The starting design is a 76-residue helical minibinder set against a FAS1 domain of mouse Stabilin-1.

Target sequence: YGDIIQELEANAHFSAFSQWFKNSSITLPADSRVTALVPSESAIRRLSLEDQAFWLQPKMLPELARAHFLQGAFSEEELARLNGQQVATLSATTRWQIHNISGKVWVQNATVDVPDLLATNGILHIVSQVL

Starting binder sequence: MKKFKLSDRSKTRSTALMLAFPEAREVYEKALKEGKSEEEAFQAGLNIFWEAVEKNNPEEIFEKAKKYYEEVIAKQ

Computed backbone of the complex, before any changes:
Amino acid sequence: YGDIIQELEANAHFSAFSQWFKNSSITLPADSRVTALVPSESAIRRLSLEDQAFWLQPKMLPELARAHFLQGAFSEEELARLNGQQVATLSATTRWQIHNISGKVWVQNATVDVPDLLATNGILHIVSQVL
Amino acid sequence: MKKFKLSDRSKTRSTALMLAFPEAREVYEKALKEGKSEEEAFQAGLNIFWEAVEKNNPEEIFEKAKKYYEEVIAKQ
Repeated sequence: YGDIIQELEANAHFSAFSQWFKNSSITLPADSRVTALVPSESAIRRLSLEDQAFWLQPKMLPELARAHFLQGAFSEEELARLNGQQVATLSATTRWQIHNISGKVWVQNATVDVPDLLATNGILHIVSQVL
Repeated sequence: MKKFKLSDRSKTRSTALMLAFPEAREVYEKALKEGKSEEEAFQAGLNIFWEAVEKNNPEEIFEKAKKYYEEVIAKQ
């Protein structure tokens, strides 16, 4: 498997989020690992038109994209152990609350649906909602 | 003046970003102190914030928010 960017571009299940990331022009840290929280295609289709109009503008998209990357590589099991704690994202204004509820891992209000997709510089999880 | 009827999640996130801008923060906080609803305060602050967004590039918006949260909020 490649790095996070290569994995985002290679998988059709990441098509919309990959486009968001590309259009955002944000960069990932060179010397550390990240966790990509990739909304499913259906989660992206469920965004309201007003949320889309607000977030997908070039001036706002970078902050939306940054919030989908946790600082550090966390497997689903590692996230589960963080129950009740917050994890920093690449957005300076955004930390996500982690919950482990009956074995199901939540990042804020999104579930981790397809966990532990590996990359050379981190881990990807498919999540149930746009964060 | 653009009004966004955002989801609760989007309002929370945009409020955090908006509060990094002093002029928008002042308007938002004043509206709350005057007894206006959270939605009214959000829209008032958002209008001011949006003018700043339109005049700045995305990196300037990010750096302003980062500085505010690292220097002001993280130390509270």

The binder's N-terminal loop and helix 1 lie along target Glu50, Asp51, Phe54 and Trp55, with the helix also reaching Trp96, Val130 and Leu131. Helix 3 covers target Phe54, Gln57, Lys59 and Met60, while helix 4 extends to Glu63, Arg66, Ala92 and Thr93. All structures and binding effects here are computed, and only experiments could confirm them. Each variant is compared with the parent sequence, meaning the best design up to that point.

Q: What does K5A do in the binder's N-terminal loop?

A: It is predicted to weaken binding greatly. Lys5 rests against target Glu50 and hydrogen-bonds to it through the backbone, whereas the alanine variant cannot be placed reliably on the target. Alanine keeps the backbone, so lysine's length or its charge beside an acidic residue probably matters.

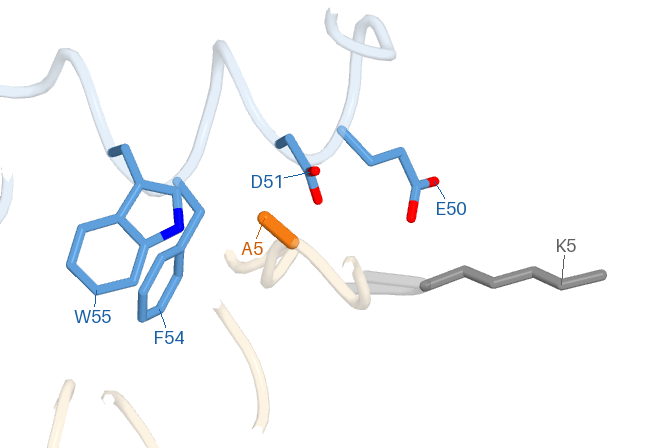
K5A is laid onto the parent's pose near target Glu50 and Asp51, with the old side chain gray, the new one orange and target residues blue. Only one of the repeated predictions is pictured each time, with dashes for its possible hydrogen bonds; a bond that most other predictions lack is treated as absent in the text.

Q: How do R9N and R13M fare together in helix 1?

A: Predicted affinity increases sharply, and this variant becomes the parent sequence. Asn9 trades arginine's hydrogen bond to target Gln129 for one to Asn109, keeping the contacts with Val130 and Leu131. Met13 gives up hydrogen bonds to the target backbone but stays against Trp55 and Trp96 and adds Ala67, a nonpolar setting that plausibly suits methionine. Neither mutation can be credited alone.

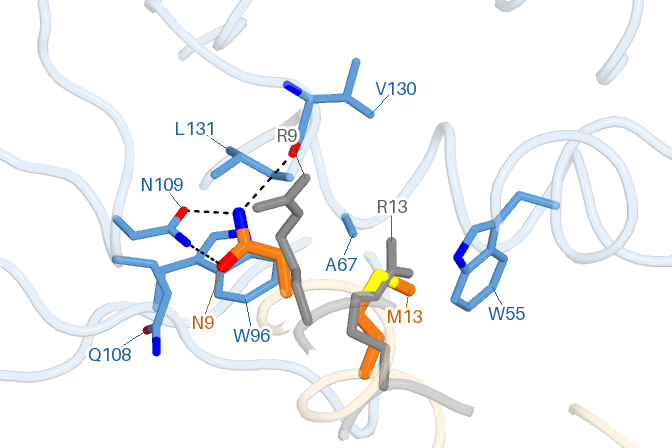
R9N and R13M are shown with target Trp55, Ala67, Trp96, Asn109, Val130 and Leu131.

Q: What follows from V53G in helix 3?

A: The variant is a much poorer predicted binder. Val53 sits against target Lys59 and Met60 and makes a backbone hydrogen bond to Lys59, which glycine only grazes. Binder Phe49 and Trp50 pick up contacts there, but apparently cannot make up for the missing side chain or a more flexible helix.

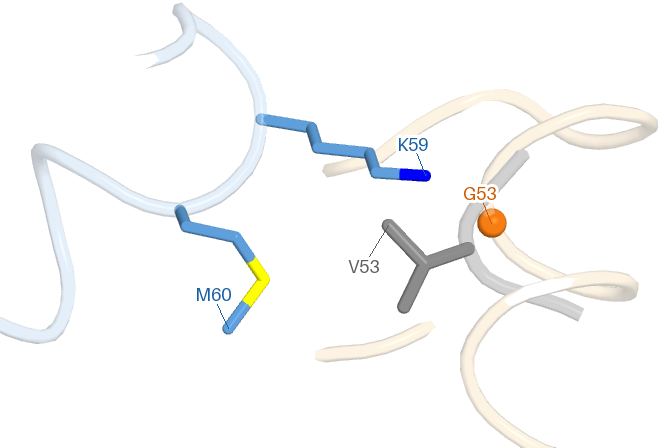
V53G is shown beside target Lys59 and Met60.

Q: What happens when A16L is combined with F49A?

A: The pair is predicted to impair binding severely, leaving no dependable model of the complex. In the parent, Ala16 touches target Thr93 and Phe49 just brushes target Met60. Leucine might crowd the interface, or losing the ring might loosen the binder's fold, but these effects cannot be separated.

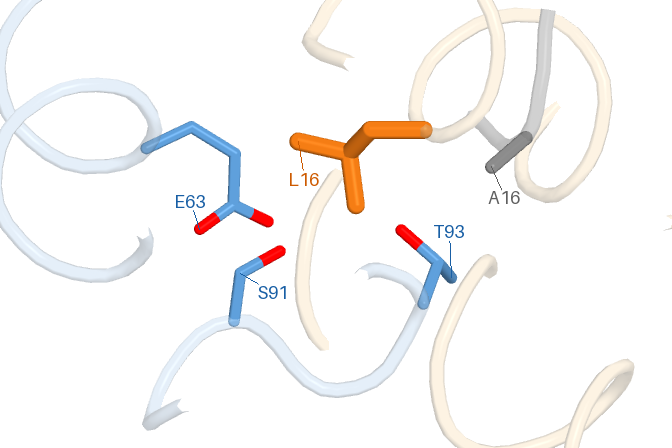
A16L is overlaid on the parent's pose near target Glu63, Ser91 and Thr93.

Q: How does a variant carrying S10T and Y69L compare?

A: It scores far below the parent sequence, and its placement is uncertain. Ser10 hydrogen-bonds to target Asp51 and Trp55, while Tyr69 contacts target Thr93 and hydrogen-bonds to Arg95. Threonine's extra methyl may disturb the first site and leucine lacks a hydroxyl for the second, so either could be responsible.

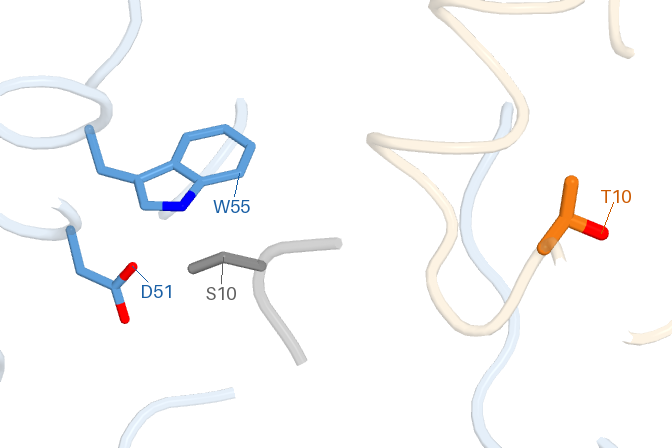
S10T is overlaid on the parent's pose beside target Asp51 and Trp55.

Q: What is the effect of L17K in helix 1?

A: Predicted affinity decreases steeply. Leu17 lies against target Trp55 and Glu63, and with lysine no convincing bound arrangement emerges. Although Glu63 offers an opposite charge, burying a charged group near the tryptophan may cost more than pairing would return.

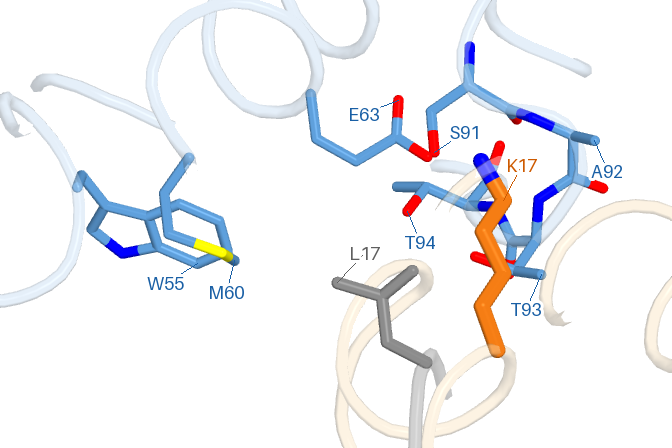
L17K is placed on the parent's pose among target Trp55, Met60, Glu63 and Thr93.

Q: And L17Y at the same position?

A: This too is predicted to weaken binding greatly. Tyr17 keeps the contact with target Glu63 but loses Trp55. Binder Glu59 also loses its salt bridge to target Arg66, and binder Tyr69 its hydrogen bond to Arg95. The larger, rigid ring seems to fit less well than leucine.

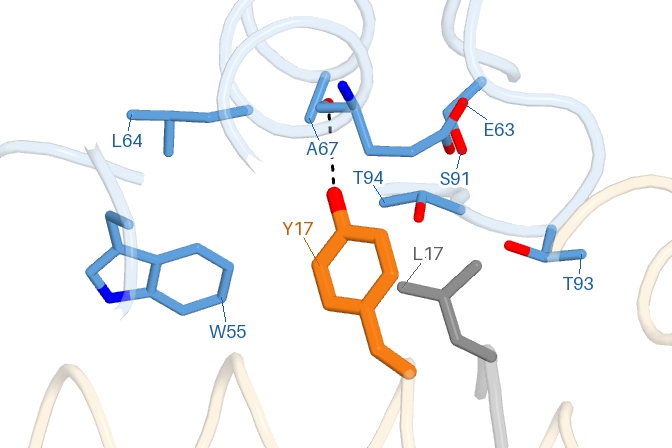
L17Y is shown with target Trp55, Glu63, Leu64 and Thr93.

Q: What comes of pairing S14G with A16H?

A: The result is a far poorer predicted binder. Gly14 loses serine's contact with target Phe54, while His16 stays on target Thr93 and adds a hydrogen bond to its backbone. Contacts with target Trp96, Arg66 and Arg95 drop away elsewhere. Glycine may destabilize helix 1 or histidine may displace it, outweighing the new bond.

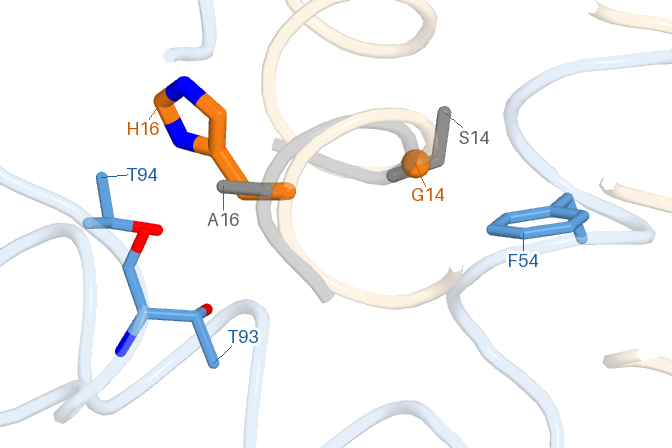
S14G and A16H appear with target Phe54, Thr93 and Thr94.

Q: How does A65V in helix 4 affect the design?

A: It is predicted to improve binding and is carried forward. Like alanine, Val65 only skims target Thr93. Binder Asn56 regains a backbone hydrogen bond to target Lys59, while the links to target Arg66 and Arg95 disappear. These contacts do not readily explain the gain.

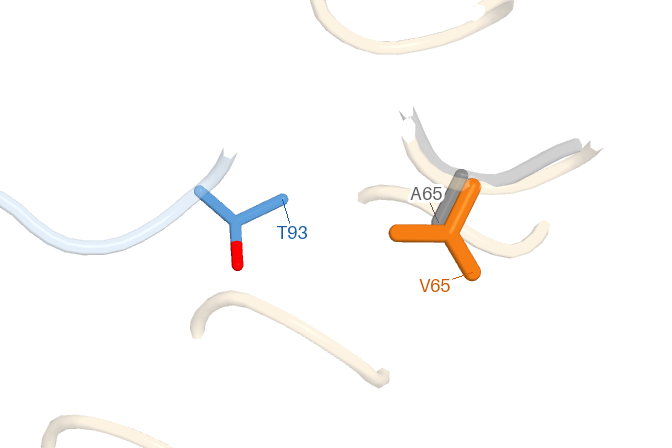
A65V is shown next to target Thr93.

Q: What about F62L, also in helix 4?

A: Predicted affinity decreases substantially. Phe62 lies across target Met60 and Glu63, whereas Leu62 makes no lasting contact with the target. Leucine is also hydrophobic, so the ring's reach and broad face are probably what count.

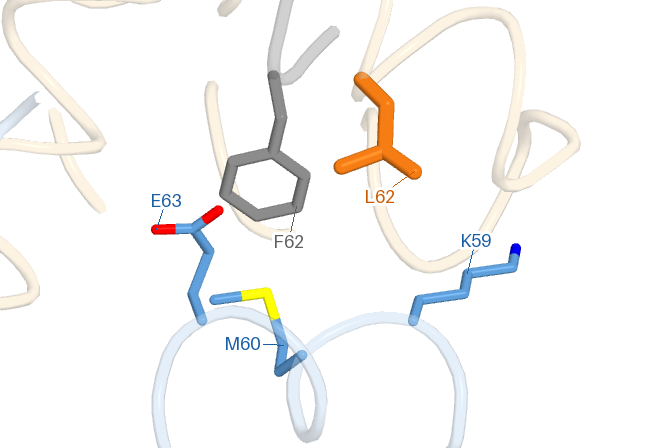
F62L is shown with target Lys59, Met60 and Glu63.

Q: How does F4L fare in the N-terminal loop?

A: It scores far below the parent sequence. Leu4 still touches target Phe54, and binder Leu6 gains contact with Asp51, but binder Asn9 loses its hydrogen bond to the target's Val130 backbone. Ring-to-ring packing with Phe54 may seat the loop in a way leucine cannot.

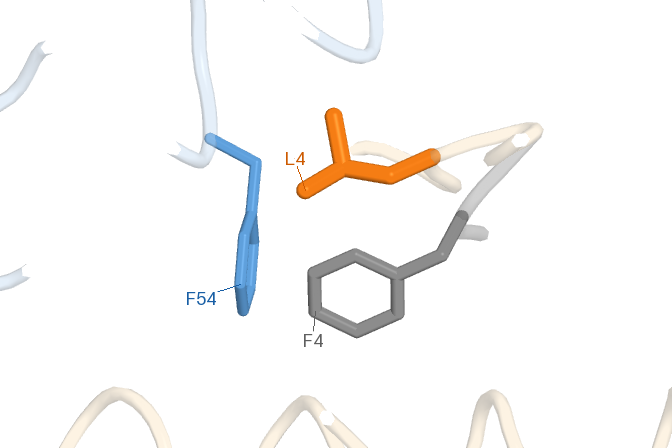
F4L is shown beside target Phe54.

Q: What does N9Y do in helix 1?

A: It is predicted to impair binding heavily, and the binder finds no well-defined position. Asn9 hydrogen-bonds to target Asn109 and the Val130 backbone while touching Leu131. A bulky, rigid ring probably cannot present its polar group to the same partners.

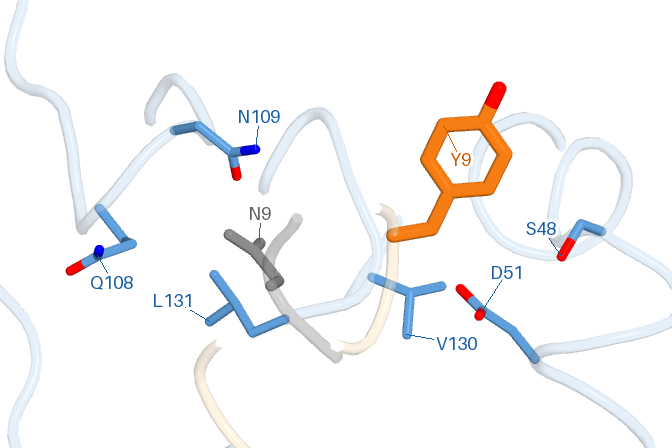
N9Y is laid onto the parent's pose near target Asn109, Val130 and Leu131.

Q: What is the outcome of E54M in helix 3?

A: The mutation is predicted to strengthen binding and joins the parent sequence. Met54 keeps the backbone hydrogen bond to target Lys59 and adds packing against Gln57 and Lys59, plausibly along their methylene groups. The gain comes even though binder Leu17 loses contact with target Trp55, and binder Trp50 with target Met60.

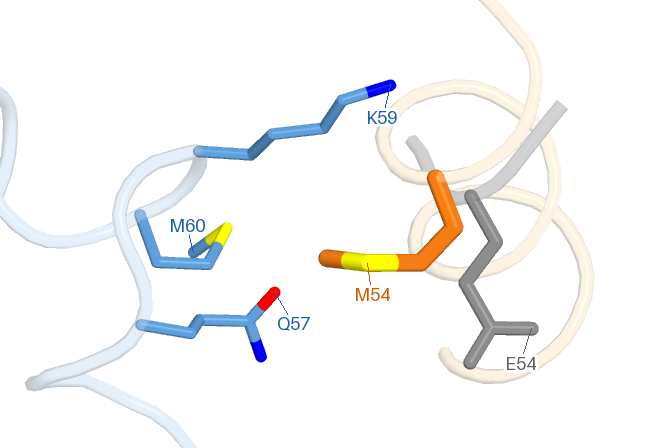
E54M is shown with target Gln57, Lys59 and Met60.

Q: How does N9Q compare with the updated parent sequence?

A: Predicted affinity is essentially unchanged, and Asn9 stays. Glutamine keeps the hydrogen bond to target Asn109 and the contact with Leu131 but loses the bond to Val130. Binder Leu17 gains target Trp55 and Thr93 as Met13 loses Trp96. Either amide appears to serve here.

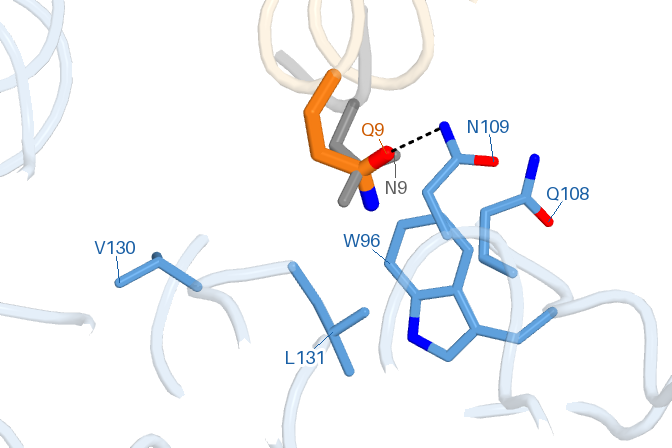
N9Q appears among target Trp96, Asn109, Val130 and Leu131.

Q: What happens with L17Q?

A: The variant is a much poorer predicted binder, with no trustworthy placement on the target. Leu17 now rests only on target Glu63, yet a polar replacement of similar size does not serve. Together with the lysine and tyrosine results, this suggests a need for a compact nonpolar side chain.

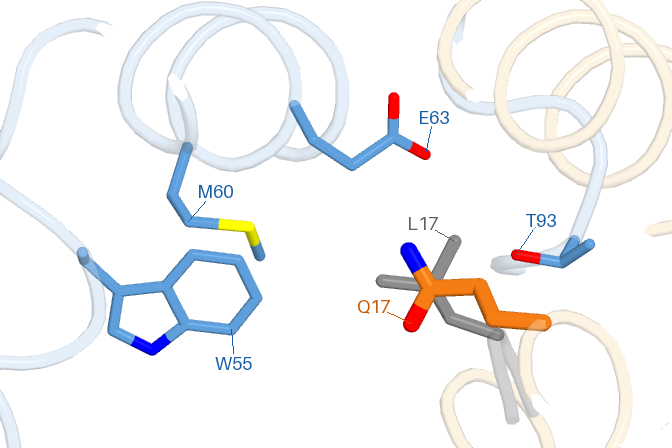
L17Q is overlaid on the parent's pose near target Trp55, Met60, Glu63 and Thr93.

Q: What does M13I change?

A: It scores about level with the parent sequence, which keeps Met13. Isoleucine holds target Trp55, Ala67 and Trp96 but not Glu63, and binder Thr12 gains contact with Trp96. This patch seems to accept more than one hydrophobic shape.

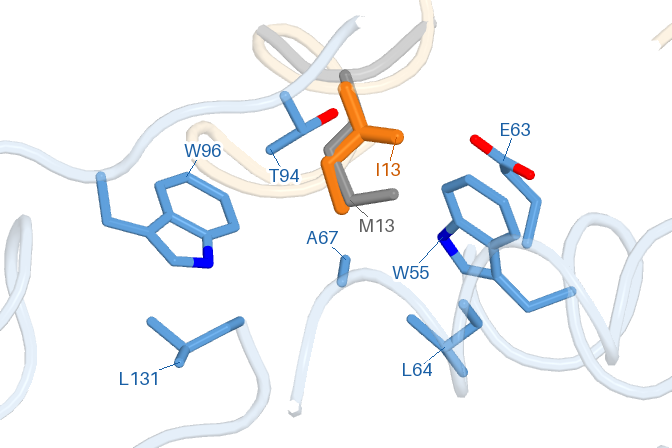
M13I is shown with target Trp55, Glu63, Ala67 and Trp96.

Q: How does the design respond to L6V in the N-terminal loop?

A: Predicted affinity decreases sharply, and the bound arrangement becomes uncertain. Leu6 leans on target Phe54. Valine is shorter and branches nearer the backbone, so it may fail to reach that ring or may reshape the loop.

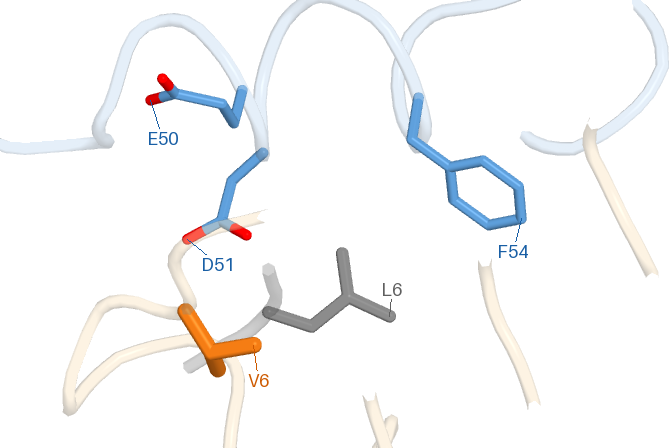
L6V is placed on the parent's pose beside target Glu50, Asp51 and Phe54.

Q: What is the effect of F4W in the same loop?

A: Predicted binding stays about the same, so Phe4 is retained. Trp4 keeps target Phe54 and also reaches Ala53. Among other shifts, binder Lys2 gains a salt bridge to target Glu50 and binder Val53 loses its backbone hydrogen bond to Lys59. Set beside F4L, this suggests that an aromatic ring matters more than added size.

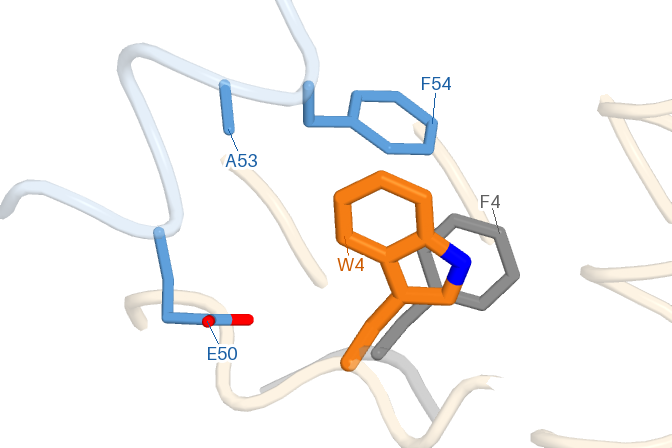
F4W is shown with target Glu50, Ala53 and Phe54.

The best design carries R9N, R13M, E54M and A65V. It is a far better predicted binder than the starting design, and its interface is modelled with confidence.

Final binder sequence: MKKFKLSDNSKTMSTALMLAFPEAREVYEKALKEGKSEEEAFQAGLNIFWEAVMKNNPEEIFEKVKKYYEEVIAKQ

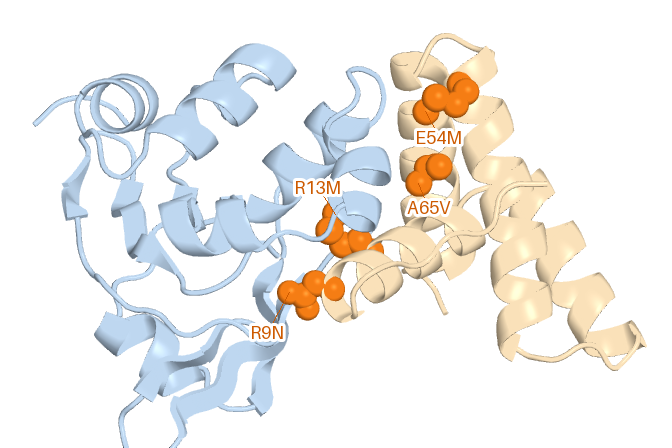
The final complex is shown with the target pale blue, the binder pale orange and the side chains that differ from the start as orange spheres.

For this target, the predictions favor closely fitted hydrophobic packing bordered by hydrogen bonds. Target Phe54 is best served by an aromatic residue at binder position 4 and leucine at 6, with Lys5 alongside target Glu50. The patch formed by target Trp55, Ala67 and Trp96 takes methionine or isoleucine at binder position 13, with Leu17 nearby. An amide at position 9, asparagine or glutamine, suits target Asn109, while binder Ser7 and Ser10 hydrogen-bond to Asp51. Around target Lys59 and Met60, the favored binder residues are Val53, Met54 and Phe62. Valine is also preferred to alanine at 65, for reasons the contacts leave open.

The predictions argue against trimming the side chains at binder positions 4, 5, 6, 53 and 62, even by seemingly conservative swaps at 4, 6 and 62. They also disfavor tyrosine at 9 and charged, polar or bulky aromatic replacements at 17.